Student: How does an antibody grip a surface that mixes a cysteine-rich loop, nonpolar helical residues, and both acidic and basic side chains? The target is a ferredoxin from Enterococcaceae: MKCEIIPDRCIACGLCQTIAPEIFDYTDDGLVLFVGEPEATHEFIPESQQDAVIQSAKRCPSHAILYQNS

The starting Fv is: VH: EVQLVESGGALVQPGRSLRLSCAASGFTFSDYMMHWVRQAPGKGLEWVSGISLNGKAIGYADSVKGRFTISRDNAKNSLYLQVNSLRAEDTALYYCVKDTILEDDDGDIDTAFDYWGQGTLVTVSS VL: DIVMTQFPLSLPVTPGEPASISCRSSQSLLDLDGNSLLDWYLQKPGQSPQLLIYLASNRLSGVPDRFSGSGSGTDFTLKISRVEAEDVGVYYCMQNHGFSTFGQGTRLEIK

In silico complex, binder last:
Amino acid sequence: MKCEIIPDRCIACGLCQTIAPEIFDYTDDGLVLFVGEPEATHEFIPESQQDAVIQSAKRCPSHAILYQNS
Amino acid sequence: EVQLVESGGALVQPGRSLRLSCAASGFTFSDYMMHWVRQAPGKGLEWVSGISLNGKAIGYADSVKGRFTISRDNAKNSLYLQVNSLRAEDTALYYCVKDTILEDDDGDIDTAFDYWGQGTLVTVSS
Amino acid sequence: DIVMTQFPLSLPVTPGEPASISCRSSQSLLDLDGNSLLDWYLQKPGQSPQLLIYLASNRLSGVPDRFSGSGSGTDFTLKISRVEAEDVGVYYCMQNHGFSTFGQGTRLEIK
């Protein structure tokens, strides 16, 4: 699974970190980032975290988190 | 047992400031989003502000943006609301509110406000 | 902001009879899977609000089965099949599609 984030869409709702804290964090300005790779906009998601990333993407009110199954 | 205890509400004049506090216990505070919700006397509920687990993602209602500041101290299990430039319309009971993730039978996720404190009363009067 | 509108605002009910409360949102509350991000709360007299229903129709553990939520997208209903004296209070719908907003509340009273 490949995940893309679009930080400019982020409204700082806090949900993606709450749902997938091992994958998502926020910048000091409240924009979504990938844990450990704060400048990346794309990341491969380990199998154990794929459901959490799917739920984060579905619940993101501004569609700042996107994923592809392949 | 989850407990949320608010303090810092007072009677103040317009233009003054207060710092509201919420002491949390009975759960791992740093694992949950936290919120302030207020209720003017005899009126409905109004969400005021929310803050993510580590404090980096913050939202405000338009009615308080620029005047109120939410913060949290995870080491002290505490939530705060600095309320500046108070107006008569800010008169309300201010609730400290815990968020949670809930799942349905299909594994679909919602968030909800599962625990509320008793509130602390802010009265703004000349 | 998403505006939540409740109807009626005041609901006098005879004990044992059904009650129905409507909630309408200014925009769709659907997530990508078609779930409606709508919760219902009850505030009993002198108490803090308590959660009843999440995802439009799911009862929180411990909520009596006489409470049911339905609806999708923009139009939602909370029903109480047989009103009891302990059901008195103000009912609020709340959306979680964006930053949370509440309806104005529906005051349920025994007449």

Tutor: Each patch needs matching shape and chemistry. All structures and outcomes here are computed predictions, not measurements. Numbering is sequential along each chain; binder residues carry VH or VL, and the rest are the target's. The best design so far, the incumbent, is each new design's parent and comparator.

Student: VL L32, in CDR-L1, lies against K58 and H63. What does VL L32R do?

Tutor: It is predicted to weaken binding. No reliable pose emerges, perhaps because K58 repels the added positive charge.

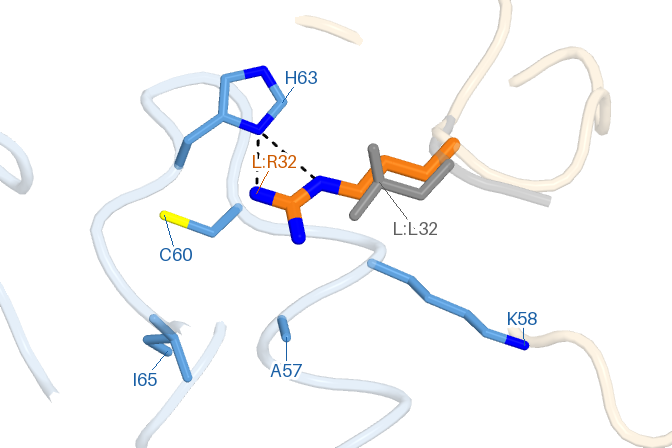
VL L32R near K58 and H63, with the old side chain gray, the new one orange and target residues blue. Each close-up shows one of several predicted models, with close polar atoms joined by dashes; a bond that most other predictions lack is treated as absent in the text.

Student: VH A57, in CDR-H2, touches A12 and Y26. What about VH A57D?

Tutor: The predicted effect is negative, and the placement becomes uncertain. A carboxylate is probably costly to bury where a methyl group sat.

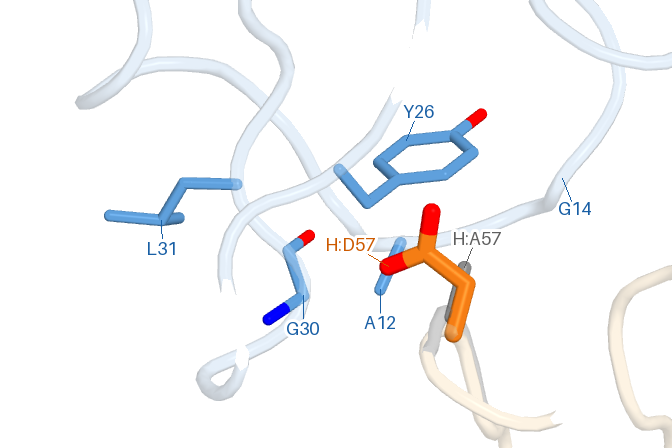
VH A57D laid onto the earlier pose, near A12 and Y26.

Student: VL F99K changes the CDR-L3 ring that rests on C13.

Tutor: It is predicted to destabilize the complex, with no dependable pose. A flexible, charged chain likely cannot replace a flat, nonpolar face.

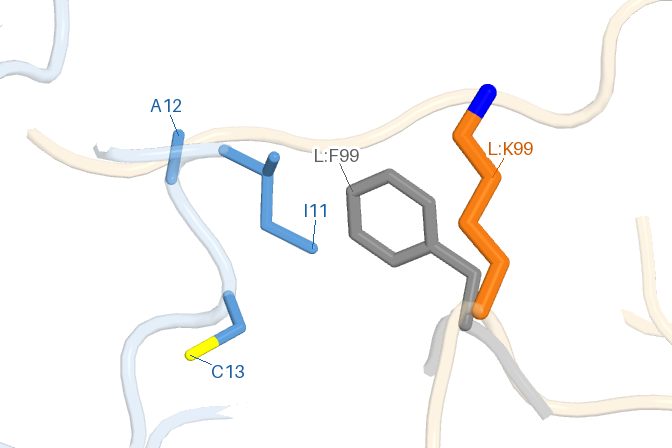
VL F99K beside I11, A12 and C13.

Student: VH G107, in CDR-H3, only grazes Q55. How does VH G107Y fare?

Tutor: Predicted binding is essentially unchanged, so the incumbent stays. Tyrosine also just brushes Q55, apparently finding room but no useful partner.

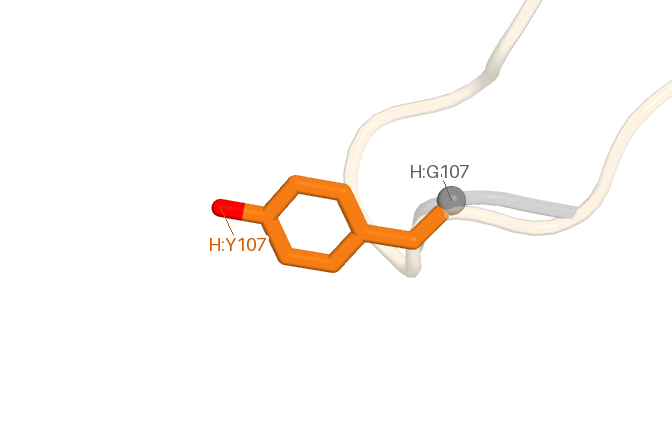
VH G107Y, with no target residue close enough to draw.

Student: And VH G107P, at that same glancing contact?

Tutor: It comes out behind in the prediction, without a trustworthy pose. Since tyrosine is tolerated, I suspect proline's backbone constraint more than its bulk.

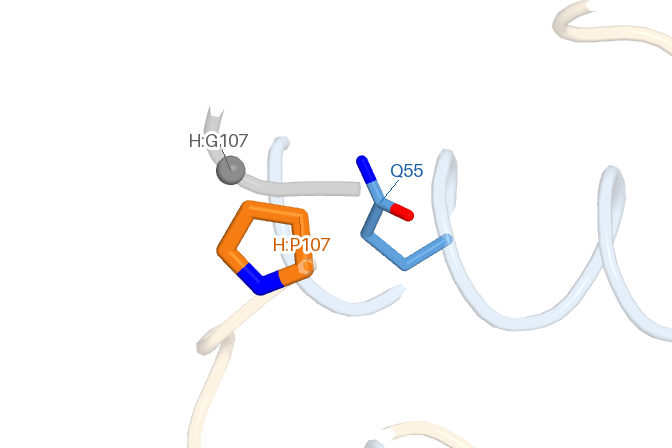
VH G107P laid onto the earlier pose, near Q55.

Student: VH I101, in CDR-H3, covers T18 and I19. What happens with VH I101H?

Tutor: It is predicted to impair binding, and the docking is unresolved. A polar imidazole probably suits this largely nonpolar helical patch poorly.

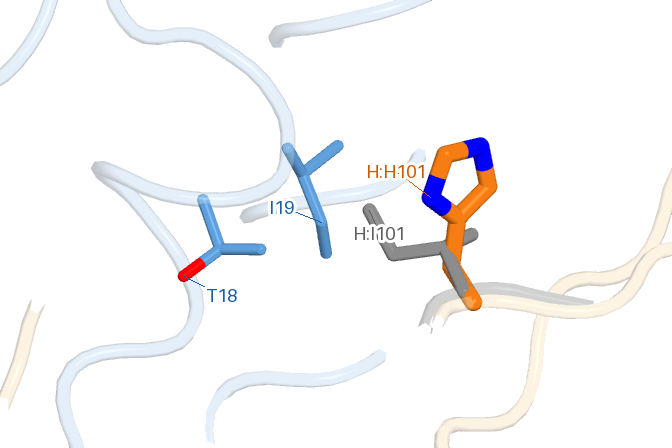
VH I101H laid onto the earlier pose, near T18 and I19.

Student: VH I101L+VL L37I alters that same contact and a CDR-L1 leucine lying against R59.

Tutor: The pair is predicted to strengthen binding and becomes the incumbent. Both positions keep their partners. VH D108 gains a salt bridge with K58 and VH I109 a backbone hydrogen bond with Q55, while VH T111 loses its hydrogen bond to R59. Different branching may let the loops settle better, but neither substitution can be credited alone.

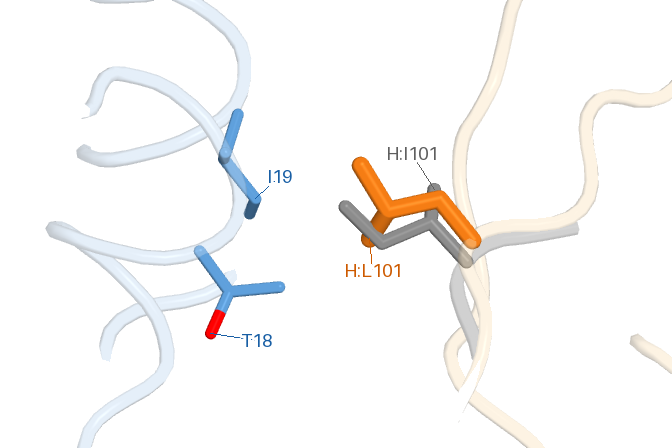
VH I101L against T18 and I19.

Student: VH A57 touches A12 and Y26, and VH D110 in CDR-H3 now forms a salt bridge with R59. What about VH A57S+D110N?

Tutor: The predicted effect is strongly negative, with no convincing pose. Burying a hydroxyl, removing the charge facing R59, or both could be responsible.

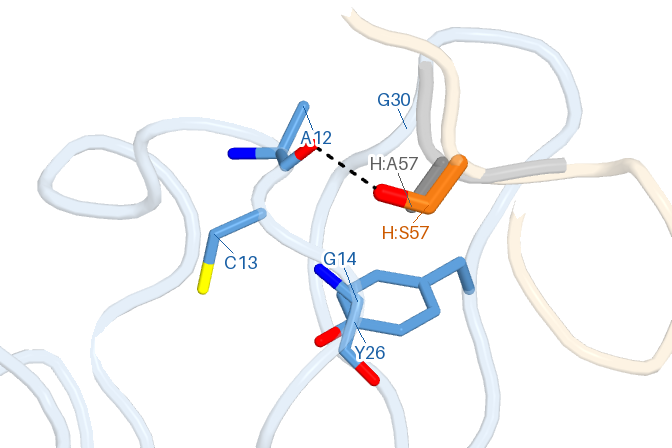
VH A57S near A12, G14 and Y26.

Student: VH M33L+A57E changes that alanine too, plus the CDR-H1 methionine lying over G14 and T18.

Tutor: It falls far behind in the prediction, and its placement is unreliable. Glutamate may repeat aspartate's problem, though leucine's branching could also contribute.

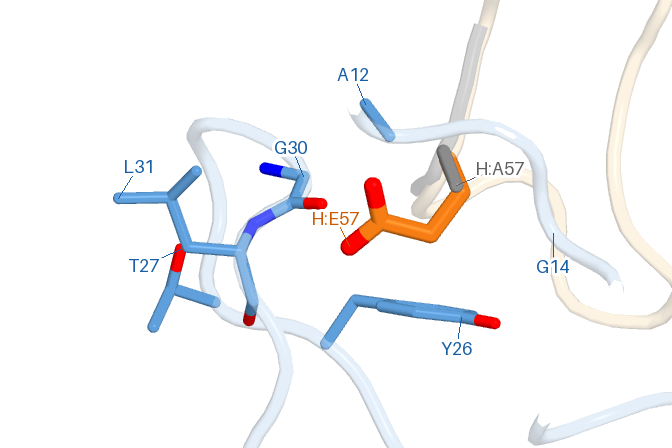
VH A57E laid onto the earlier pose, near A12 and Y26.

Student: What about VH M33F alone, at the G14 and T18 contact?

Tutor: It is predicted to destabilize the complex severely, leaving no credible pose. Lacking a side chain, G14 allows a close approach that may suit pliable methionine better than a rigid ring.

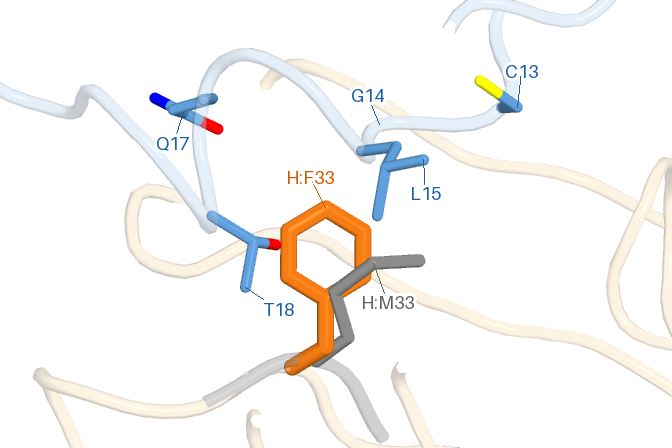
VH M33F near G14, L15 and T18.

Student: VH N54, in CDR-H2, hydrogen-bonds to D25. What does VH N54K do?

Tutor: It comes out about level in the prediction and is not kept. Lysine forms a salt bridge with D25, but VH D108 loses its bridge with K58 and VH T111 its contact with L15. The gain and losses may cancel.

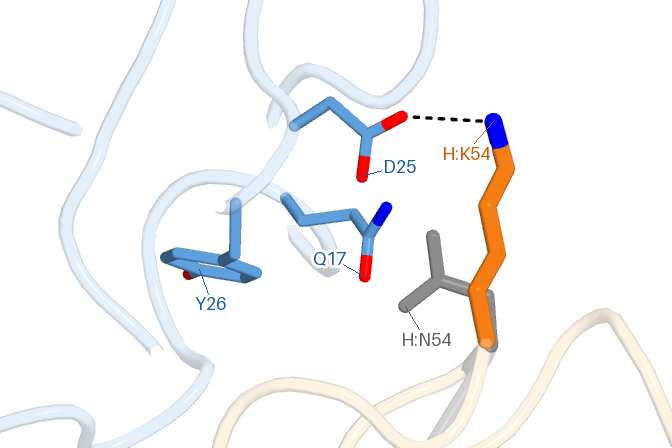
VH N54K near Q17, D25 and Y26.

Student: Next door, VH L53 rests on Q17 and T18. And VH L53I?

Tutor: It is predicted to improve binding and joins the incumbent. Isoleucine keeps only Q17, and the VH D108 bridge with K58 disappears, so the contacts do not explain the gain.

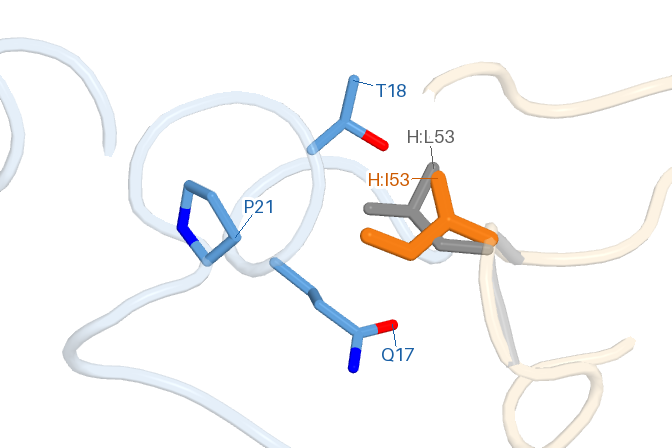
VH L53I near Q17, T18 and P21.

Student: VH K56, also in CDR-H2, now forms a salt bridge with D25 and leans on Y26. What about VH K56S?

Tutor: It is predicted to weaken binding greatly. Serine hydrogen-bonds to D25 and still meets Y26, while VH S52 and VH N54 gain hydrogen bonds to Q17. These apparently cannot replace a long, positive side chain beside an acidic strand.

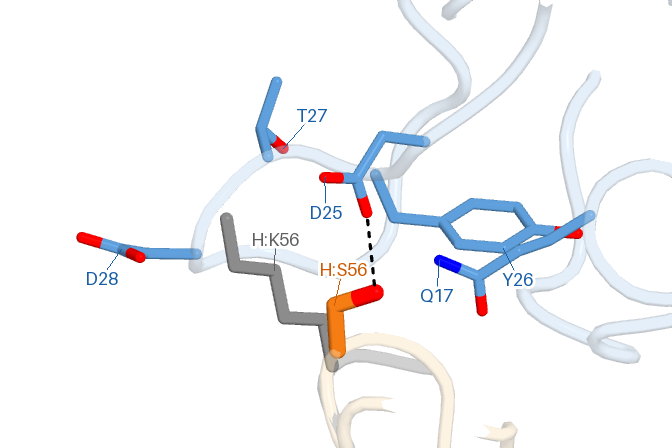
VH K56S near D25, Y26 and D28.

Student: VH N54S+G107T changes the hydrogen-bond partner of D25 and the glycine skimming Q55.

Tutor: The predicted effect is heavily negative. Serine bonds to Q17 instead, threonine makes a backbone hydrogen bond with Q55, and the pose shifts, with VL F99 losing its contact with I11. That shift may be the cost, but either substitution could cause it.

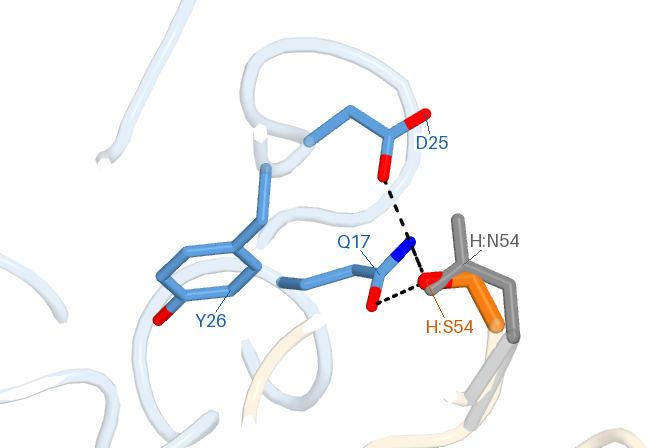
VH N54S near Q17, D25 and Y26.

Student: In the incumbent, VH D108 hardly reaches Q55, while VL F99 spans I11, A12 and C13. How does VH D108Y+VL F99H fare?

Tutor: It is predicted to impair binding sharply. Tyrosine settles against R59, but histidine merely skims I11. VH I109 loses a backbone hydrogen bond with R59, and VL L32 its packing against K58. Uncovering the cysteine-rich loop plausibly hurts, though the two effects cannot be separated.

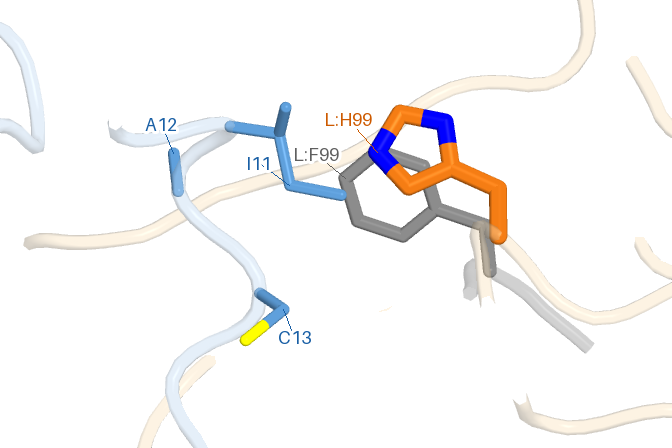
VL F99H beside I11, A12 and C13.

Student: And VL F99N alone, against those same loop residues?

Tutor: It lands far behind in the prediction, with no well-defined pose. As with lysine, a polar replacement seems unable to supply phenylalanine's broad nonpolar surface.

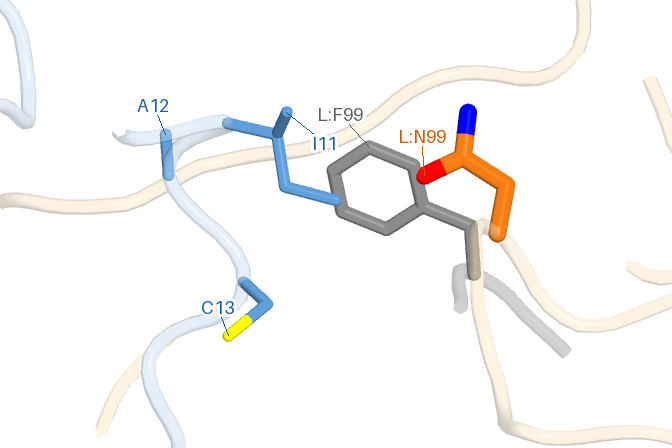
VL F99N beside I11, A12 and C13.

Student: VL D33, in CDR-L1, lies against K58 and forms a salt bridge with it. What about VL D33G?

Tutor: It is predicted to stabilize the complex and is carried forward. Glycine scarcely meets K58, but VH D108 takes up a salt bridge to that lysine and hydrogen-bonds to Q55, while VL L32 gains a backbone-to-backbone hydrogen bond with K58. Glycine probably lets the loop fit closer while another aspartate supplies the charge.

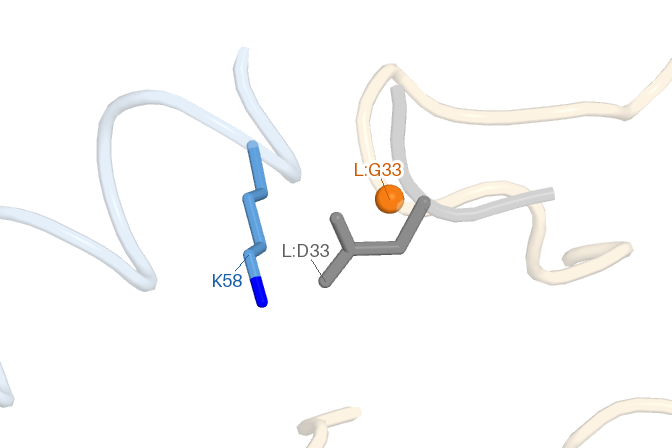
VL D33G near K58.

Student: VL L32 now has that backbone bond and still rests on K58 and H63. What does VL L32W do?

Tutor: It comes out ahead in the prediction and is kept. Tryptophan preserves those contacts and adds a hydrogen bond to the C60 backbone. Indole likely suits this spot by offering a broad surface and a donor without arginine's charge.

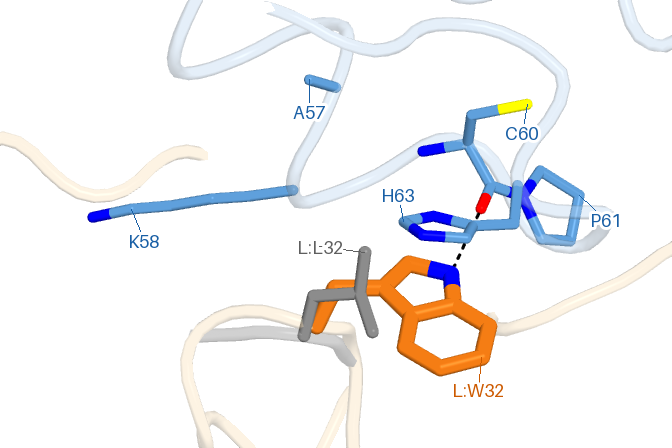
VL L32W near K58, C60 and H63.

Student: Which design is best overall?

Tutor: The one combining VH L53I+I101L with VL L32W+D33G+L37I. It is predicted to bind far better than the start, with a confidently modelled interface: VH: EVQLVESGGALVQPGRSLRLSCAASGFTFSDYMMHWVRQAPGKGLEWVSGISINGKAIGYADSVKGRFTISRDNAKNSLYLQVNSLRAEDTALYYCVKDTLLEDDDGDIDTAFDYWGQGTLVTVSS VL: DIVMTQFPLSLPVTPGEPASISCRSSQSLLDWGGNSILDWYLQKPGQSPQLLIYLASNRLSGVPDRFSGSGSGTDFTLKISRVEAEDVGVYYCMQNHGFSTFGQGTRLEIK

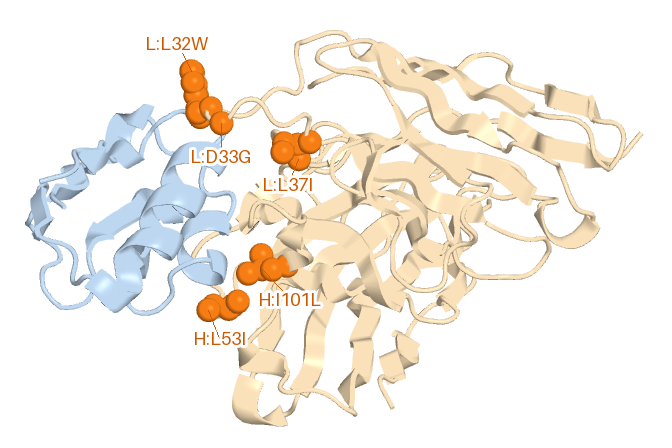
The final complex, with the target pale blue, the binder pale orange and side chains that differ from the start as orange spheres.

Student: So what does this target want from a binder?

Tutor: The predictions favor nonpolar cover for its loop and neighboring helix: phenylalanine at VL 99 over I11 to C13, methionine at VH 33 over G14 and T18, isoleucine at VH 53 against Q17, and alanine at VH 57 against A12 and Y26. Leucine at VH 101, over T18 and I19, is favored together with isoleucine at VL 37, beside R59.

Near D25 and Y26, they favor lysine at VH 56 and either asparagine or lysine at VH 54. Around K58, they favor tryptophan at VL 32 and glycine at VL 33, with VH D108 supplying the countercharge and VH I109 making backbone hydrogen bonds with Q55 and R59.

They disfavor polar replacements at VL 99 and VH 101, acid at VH 57, arginine at VL 32, phenylalanine at VH 33, serine at VH 56 and proline at VH 107. In these predictions, an added salt bridge or hydrogen bond is worth judging by what the rest of the interface gives up for it.